The site on this cyanobacterial HEPN domain-containing protein poses a mixed chemical problem. Its helices and loops expose tyrosine rings among arginines, an aspartate and small polar groups, so a binder must cover aromatic surface while supplying partners for charges and hydrogen bonds. All structures and binding effects described here are computed rather than measured.

Target sequence: MNCQQQNLMSKATESLEAAKLLRDNQYFDYSVSRAYYTMFYLAEAFLEGEAKTFSSHTAVISAFGRDFAKLGKVPREFHRFLIDAQSLRQTGDYGKFQAISAYQANQQIENATKFLTFARDYFKEF

Starting sequence of the 63-residue minibinder: MPETDEEKLARIRPILQAVINAYNEARADPGDPFSARELAFMRRLIRRLRAEIEALERRIRRS

The binder presents two helices and their connecting loop to the site. Each step tests a binder mutation against the parent sequence, meaning the best design up to that point.

## Step 1: A26Y

Binding after A26Y is predicted to be much weaker. In helix 1, A26 has no steady target contact, whereas the tyrosine rests against target Y37. Binder R37, however, loses its hydrogen bond to the backbone of target Q90, suggesting that the ring is accommodated at a cost elsewhere. Alanine stays.

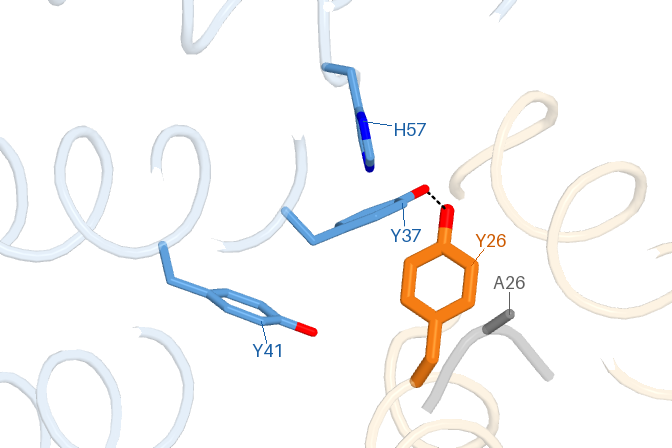
A26Y with target Y37, Y41 and H57; in the close-ups, the old side chain is gray, the new one orange and target residues blue. Each close-up shows one of several predicted models, with close polar atoms joined by dashes; a bond that most other predictions lack is treated as absent in the text.

## Step 2: E38W

The modelled interface with E38W is likely worse than that of the parent sequence. In helix 2, E38 hydrogen-bonds to target S33, forms a salt bridge with R89 and lies against Y94. Tryptophan touches target Y30 and S33 but cannot replace the charge pairing, which may explain the decline. It is discarded.

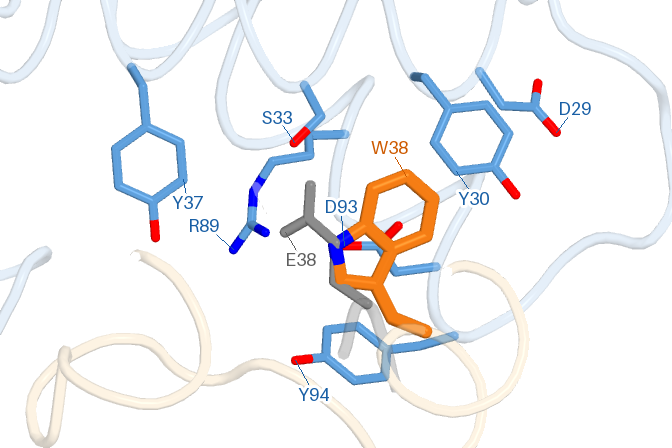
E38W with target D29, Y30, S33, Y37, R89, D93 and Y94.

## Step 3: F41G

With F41G in place, the binder is predicted to outbind the parent sequence by a wide margin. The phenylalanine in helix 2 contacts target Y30, D93 and Y94. Glycine keeps only the backbone hydrogen bond to Y30, while binder R44 gains one to the backbone of target Y94. The ring may have been holding helix 2 away from this target loop. F41G is carried forward.

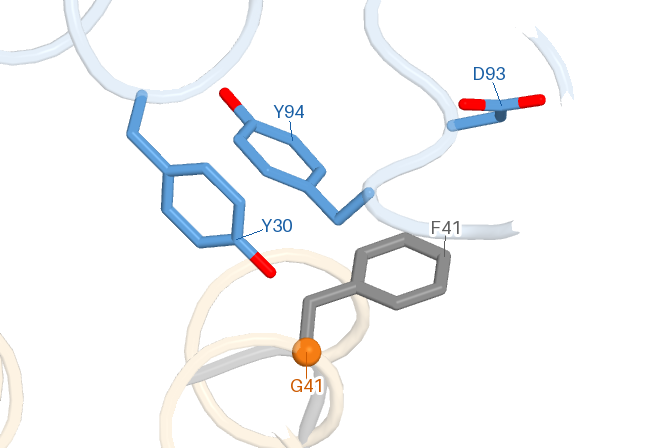
F41G with target Y30, D93 and Y94.

## Step 4: F34S

Predicted binding after F34S is about the same. This binder loop position trades packing against target Q90 for a hydrogen bond to target R89, apparently an even exchange. The parent sequence keeps F34.

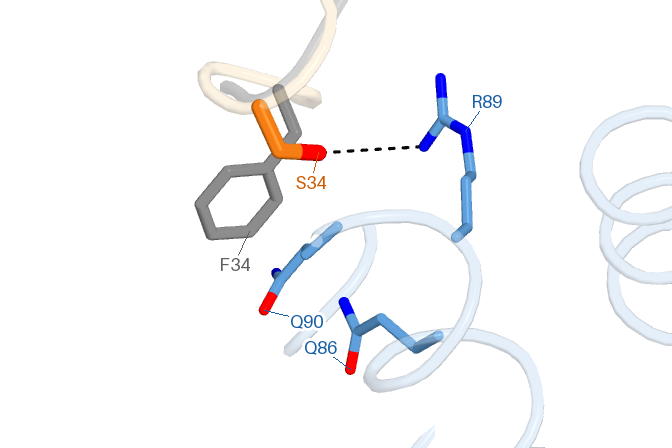
F34S with target Q86, R89 and Q90.

## Step 5: D32P

D32P gives a computed interface that is likely far worse than that of the parent sequence. The loop aspartate hydrogen-bonds to target Y37, touches H57 and pairs with R89; proline merely contacts S56. Binder R37 and R44 also lose hydrogen bonds to the backbone of target G92 and Y94. Both the missing carboxylate and proline's restricted backbone could contribute, and D32 stays.

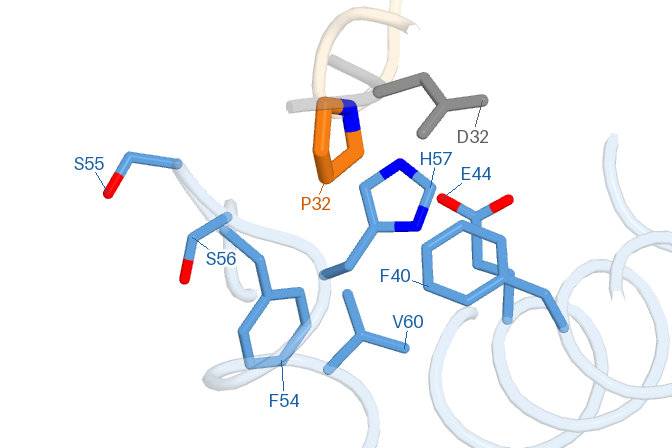
D32P, with the old binder laid onto the new pose, near target F40, E44, F54, S55, S56, H57 and V60.

## Step 6: A22D

With A22D, the binder is expected to fall well short of the parent sequence. In helix 1, A22 sits against target R34. Aspartate keeps that contact and adds a salt bridge to R34 and a hydrogen bond to target S33. These gains do not explain the result, although stripping water from a carboxylate in a snug space may cost more than they return. The mutation is dropped.

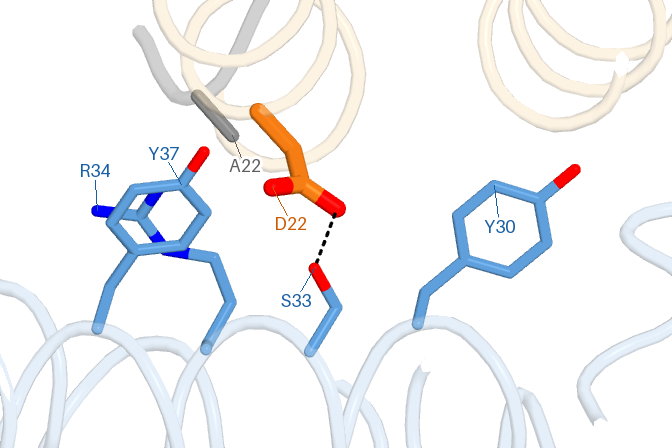
A22D with target Y30, S33, R34 and Y37.

## Step 7: E38K

Binding after E38K is predicted to be far weaker. Lysine finds a salt bridge with target D29 but gives up the glutamate's contacts with target S33, R89 and Y94, and binder R44 loses its bond to the Y94 backbone. A positive charge probably suits the surroundings of R89 poorly. E38 is retained.

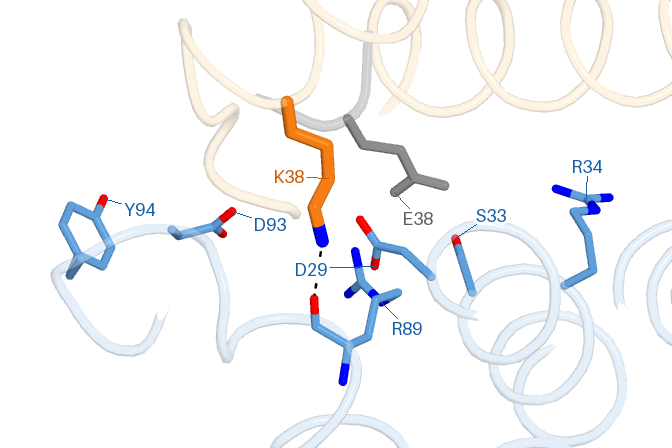
E38K with target D29, S33, R34, R89, D93 and Y94.

## Step 8: L45Y

The modelled interface with L45Y is likely much poorer than that of the parent sequence. Like the leucine in helix 2, tyrosine lies against target Y27 and Y30, and it adds a hydrogen bond to Y27. Binder R11 loses its hydrogen bond to target N25, so the larger ring may displace this end of the binder. Leucine stays.

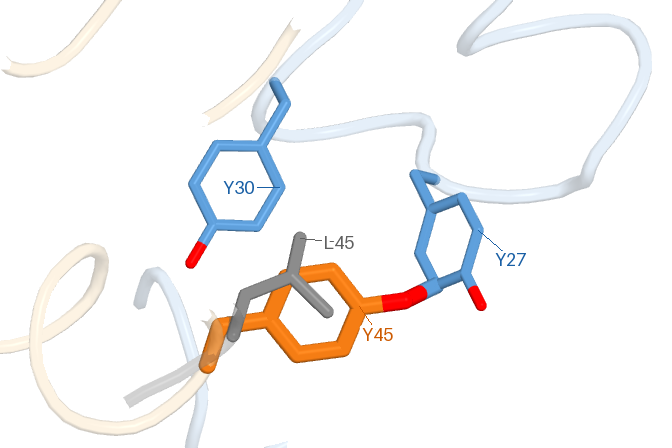
L45Y with target Y27 and Y30.

## Step 9: E38D

Carrying E38D, the binder is predicted to underperform the parent sequence. Aspartate preserves the salt bridge with target R89 and the contact with Y94, but the hydrogen bond to S33 disappears, as does the packing of binder M42 against target Y30. Reach appears to matter alongside charge, and the shorter acid is not adopted.

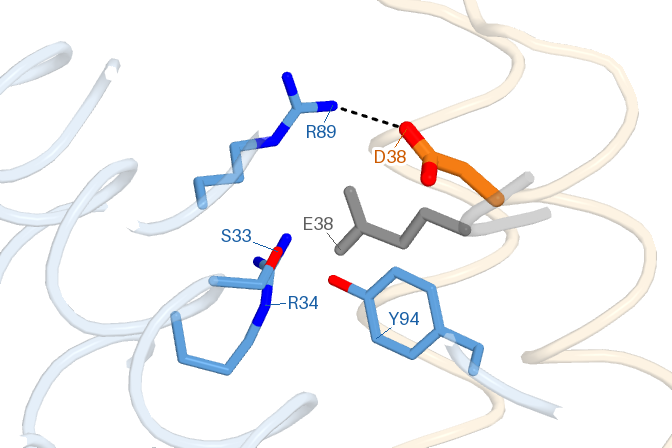
E38D with target S33, R34, R89 and Y94.

## Step 10: A26Y

Binding after A26Y, now made on the F41G background, is predicted to be stronger. Where alanine only grazes target Y37, tyrosine packs against target R34 and Y37 and hydrogen-bonds to R34 and to both the side chain and backbone of S33. Binder D29 gains a hydrogen bond to target Y37, and binder E38 gains one to Y94 along with packing against R89.

Only F41G distinguishes this background from that of step 1, so removing the phenylalanine may permit a pose in which the tyrosine fits. A26Y joins the parent sequence.

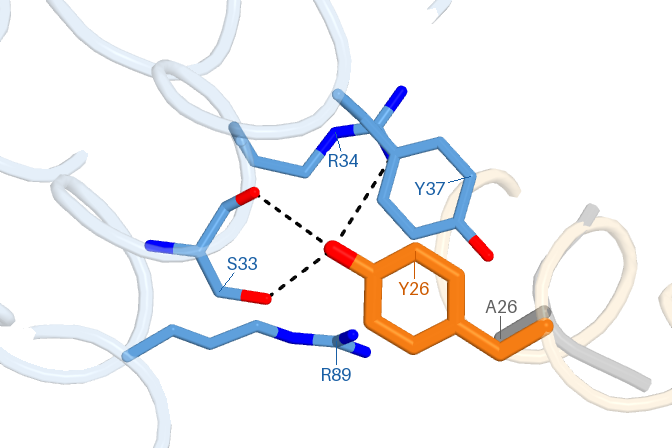
A26Y with target S33, R34, Y37 and R89.

## Step 11: E38S

E38S yields a predicted interface that is likely far worse than that of the parent sequence. Serine hydrogen-bonds to target D93 in place of the glutamate's links to S33, R89 and Y94. Binder Y26, R37 and R44 each lose a bond to the target backbone, suggesting that E38 helps position its neighbors. Glutamate is kept.

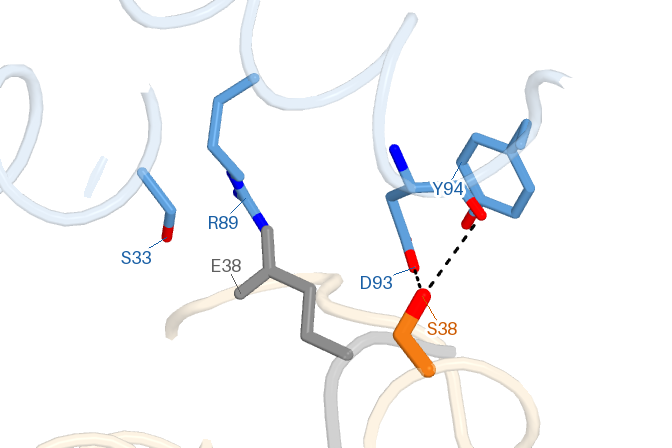
E38S with target S33, R89, D93 and Y94.

## Step 12: R43A

With R43A in place, the binder is expected to roughly match the parent sequence. Neither residue at this helix 2 position touches the target steadily, and binder E38 loses its packing against target R89 at no evident cost. The parent sequence is unchanged.

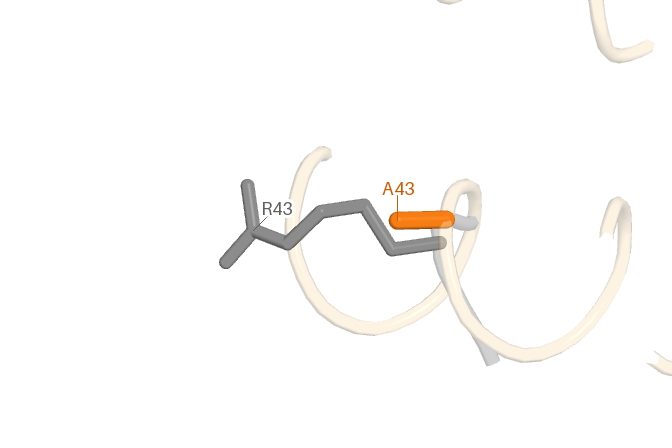
R43A, with no target residue close enough to be drawn.

## Step 13: P14R

Computed binding after P14R is essentially the same. Proline in helix 1 only brushes target L21, while arginine settles against it. This peripheral contact seems to add little and is not carried forward.

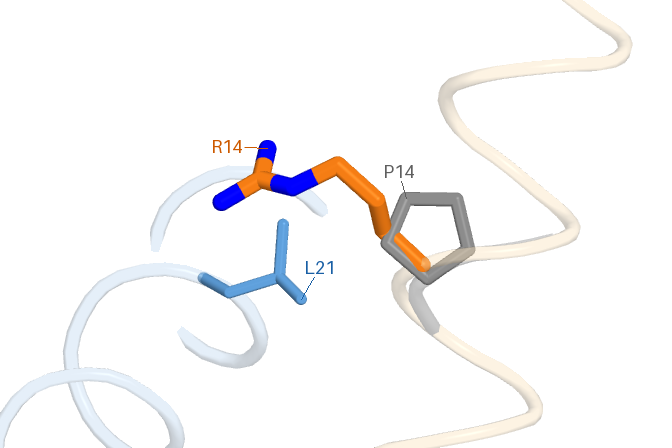
P14R with target L21.

## Step 14: I15V

The modelled interface with I15V is likely on a par with that of the parent sequence. Both branched side chains in helix 1 contact target L21, N25 and Y27, so the extra carbon of isoleucine appears dispensable. I15 remains.

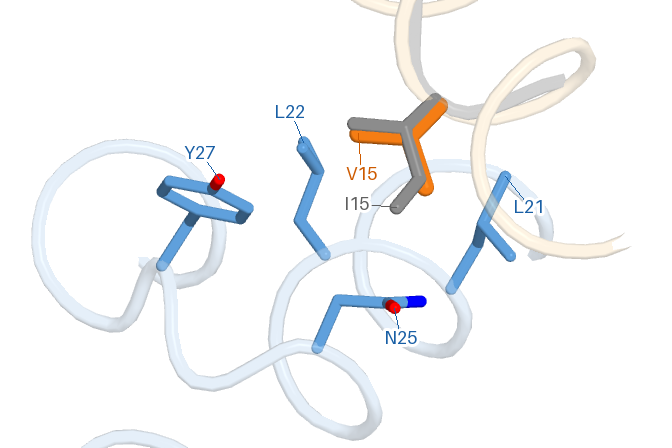
I15V with target L21, L22, N25 and Y27.

## Step 15: E38A

With E38A, the binder is predicted to bind less well than the parent sequence. Alanine scarcely reaches target D93 and forfeits the glutamate's polar bonds. Binder D32 also shifts its hydrogen bond from target Y37 to H57, and binder Y26 loses its bond to the S33 backbone. The result again points to a need for the long acid, which stays.

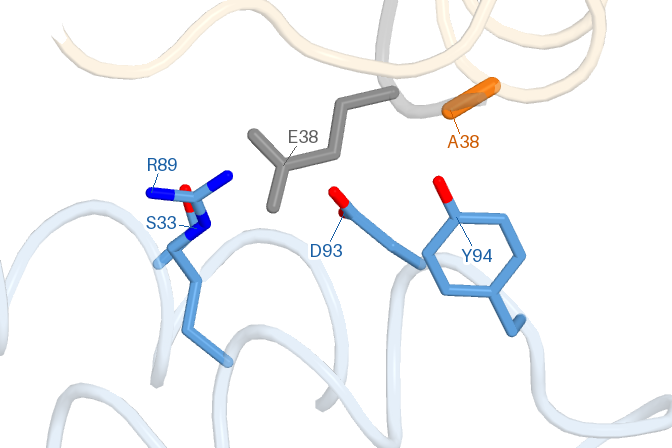
E38A with target S33, R89, D93 and Y94.

## Step 16: G41A

Binding after G41A is predicted to be about the same. Alanine keeps the backbone hydrogen bond to target Y30 and adds contact with Y94, while binder R44 loses its bond to the Y94 backbone. A methyl group seems to fit, but without a net gain, so glycine remains.

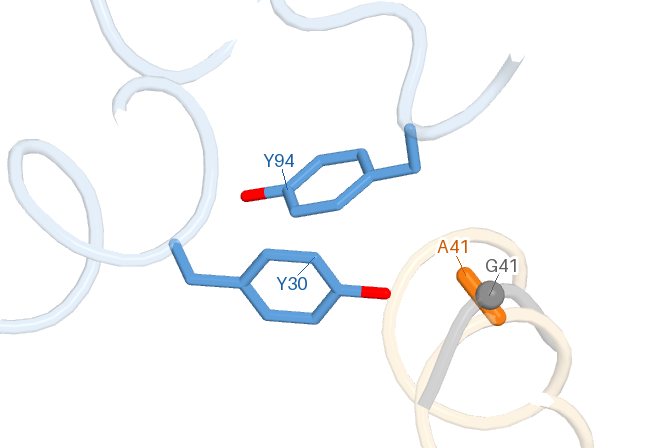
G41A with target Y30 and Y94.

## Step 17: S35T

S35T leaves the computed interface likely equal to that of the parent sequence. Serine at the start of helix 2 makes only glancing contact with target R89, and threonine makes no steady contact, so little is at stake. S35 is kept.

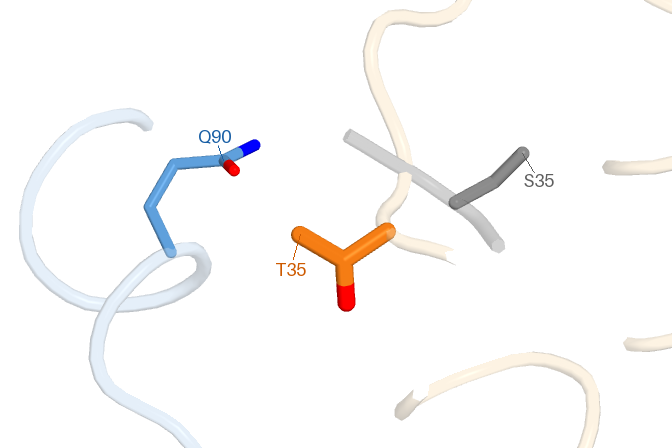
S35T, with the old binder laid onto the new pose, near target Q90.

## Step 18: G41M

With G41M in place, the binder is expected to trail the parent sequence by a large margin. Methionine keeps the backbone bond to target Y30 and packs against that residue. Binder R37 gains a salt bridge with target D93, but binder Y26, R37 and E38 lose hydrogen bonds to target S33, G92 and Y94, respectively. As with phenylalanine, bulk here probably prevents close seating. The mutation is discarded.

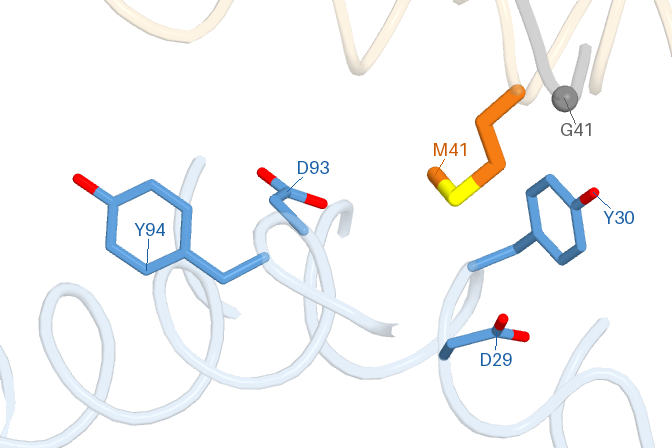
G41M with target D29, Y30, D93 and Y94.

## Step 19: Y26M

Predicted binding after Y26M is about the same. Methionine retains packing against target Y37 but none of the tyrosine's contacts with S33 or R34. Filling this space may therefore matter more than the hydrogen bonds do. The parent sequence keeps Y26.

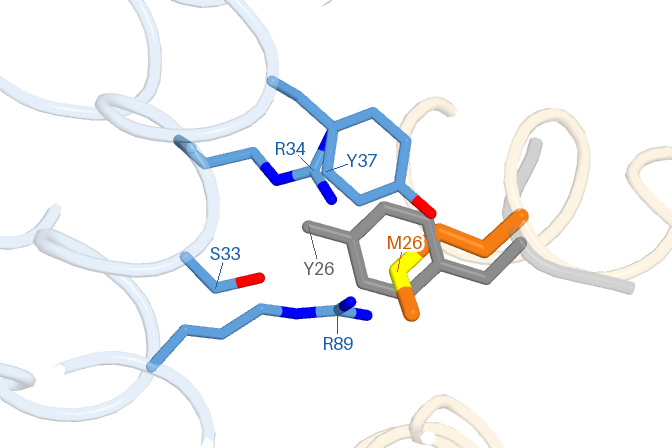
Y26M with target S33, R34, Y37 and R89.

## The resulting design

The best design carries F41G and A26Y. It is predicted to bind far better than the starting sequence, and its interface is modelled with confidence.

Final sequence: MPETDEEKLARIRPILQAVINAYNEYRADPGDPFSARELAGMRRLIRRLRAEIEALERRIRRS

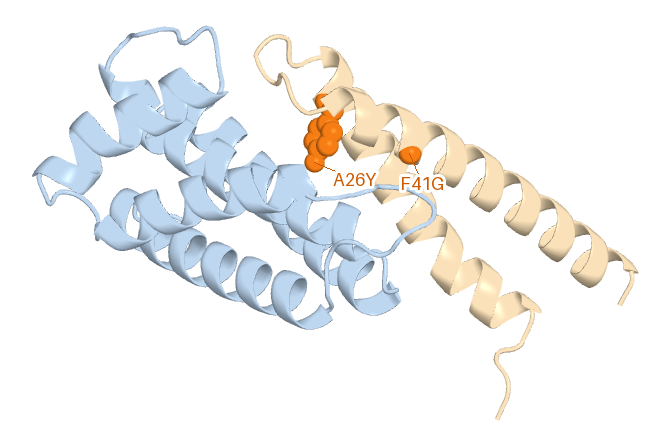
The final complex, with the target pale blue, the binder pale orange and side chains that differ from the start as orange spheres.

The predictions favor a binder that seats closely and keeps its acidic contacts. Binder position 38 calls for glutamate, which spans target S33, R89 and Y94; shorter, neutral and positive replacements all fare worse. Binder position 41 favors glycine or alanine beside target Y30 and Y94. With glycine there, position 26 benefits from a larger residue against target Y37, either tyrosine or methionine. In the binder loop, aspartate at 32 links target Y37, H57 and R89, although only proline is tested against it.

Around this core, the models favor alanine at binder position 22 against target R34, leucine at 45 against target Y27 and Y30, and isoleucine or valine at 15. Binder positions 14, 34, 35 and 43 tolerate the substitutions tried. The changes to avoid are bulk at 41, loss of glutamate at 38, proline at 32, aspartate at 22 and tyrosine at 45, even where they offer a new contact.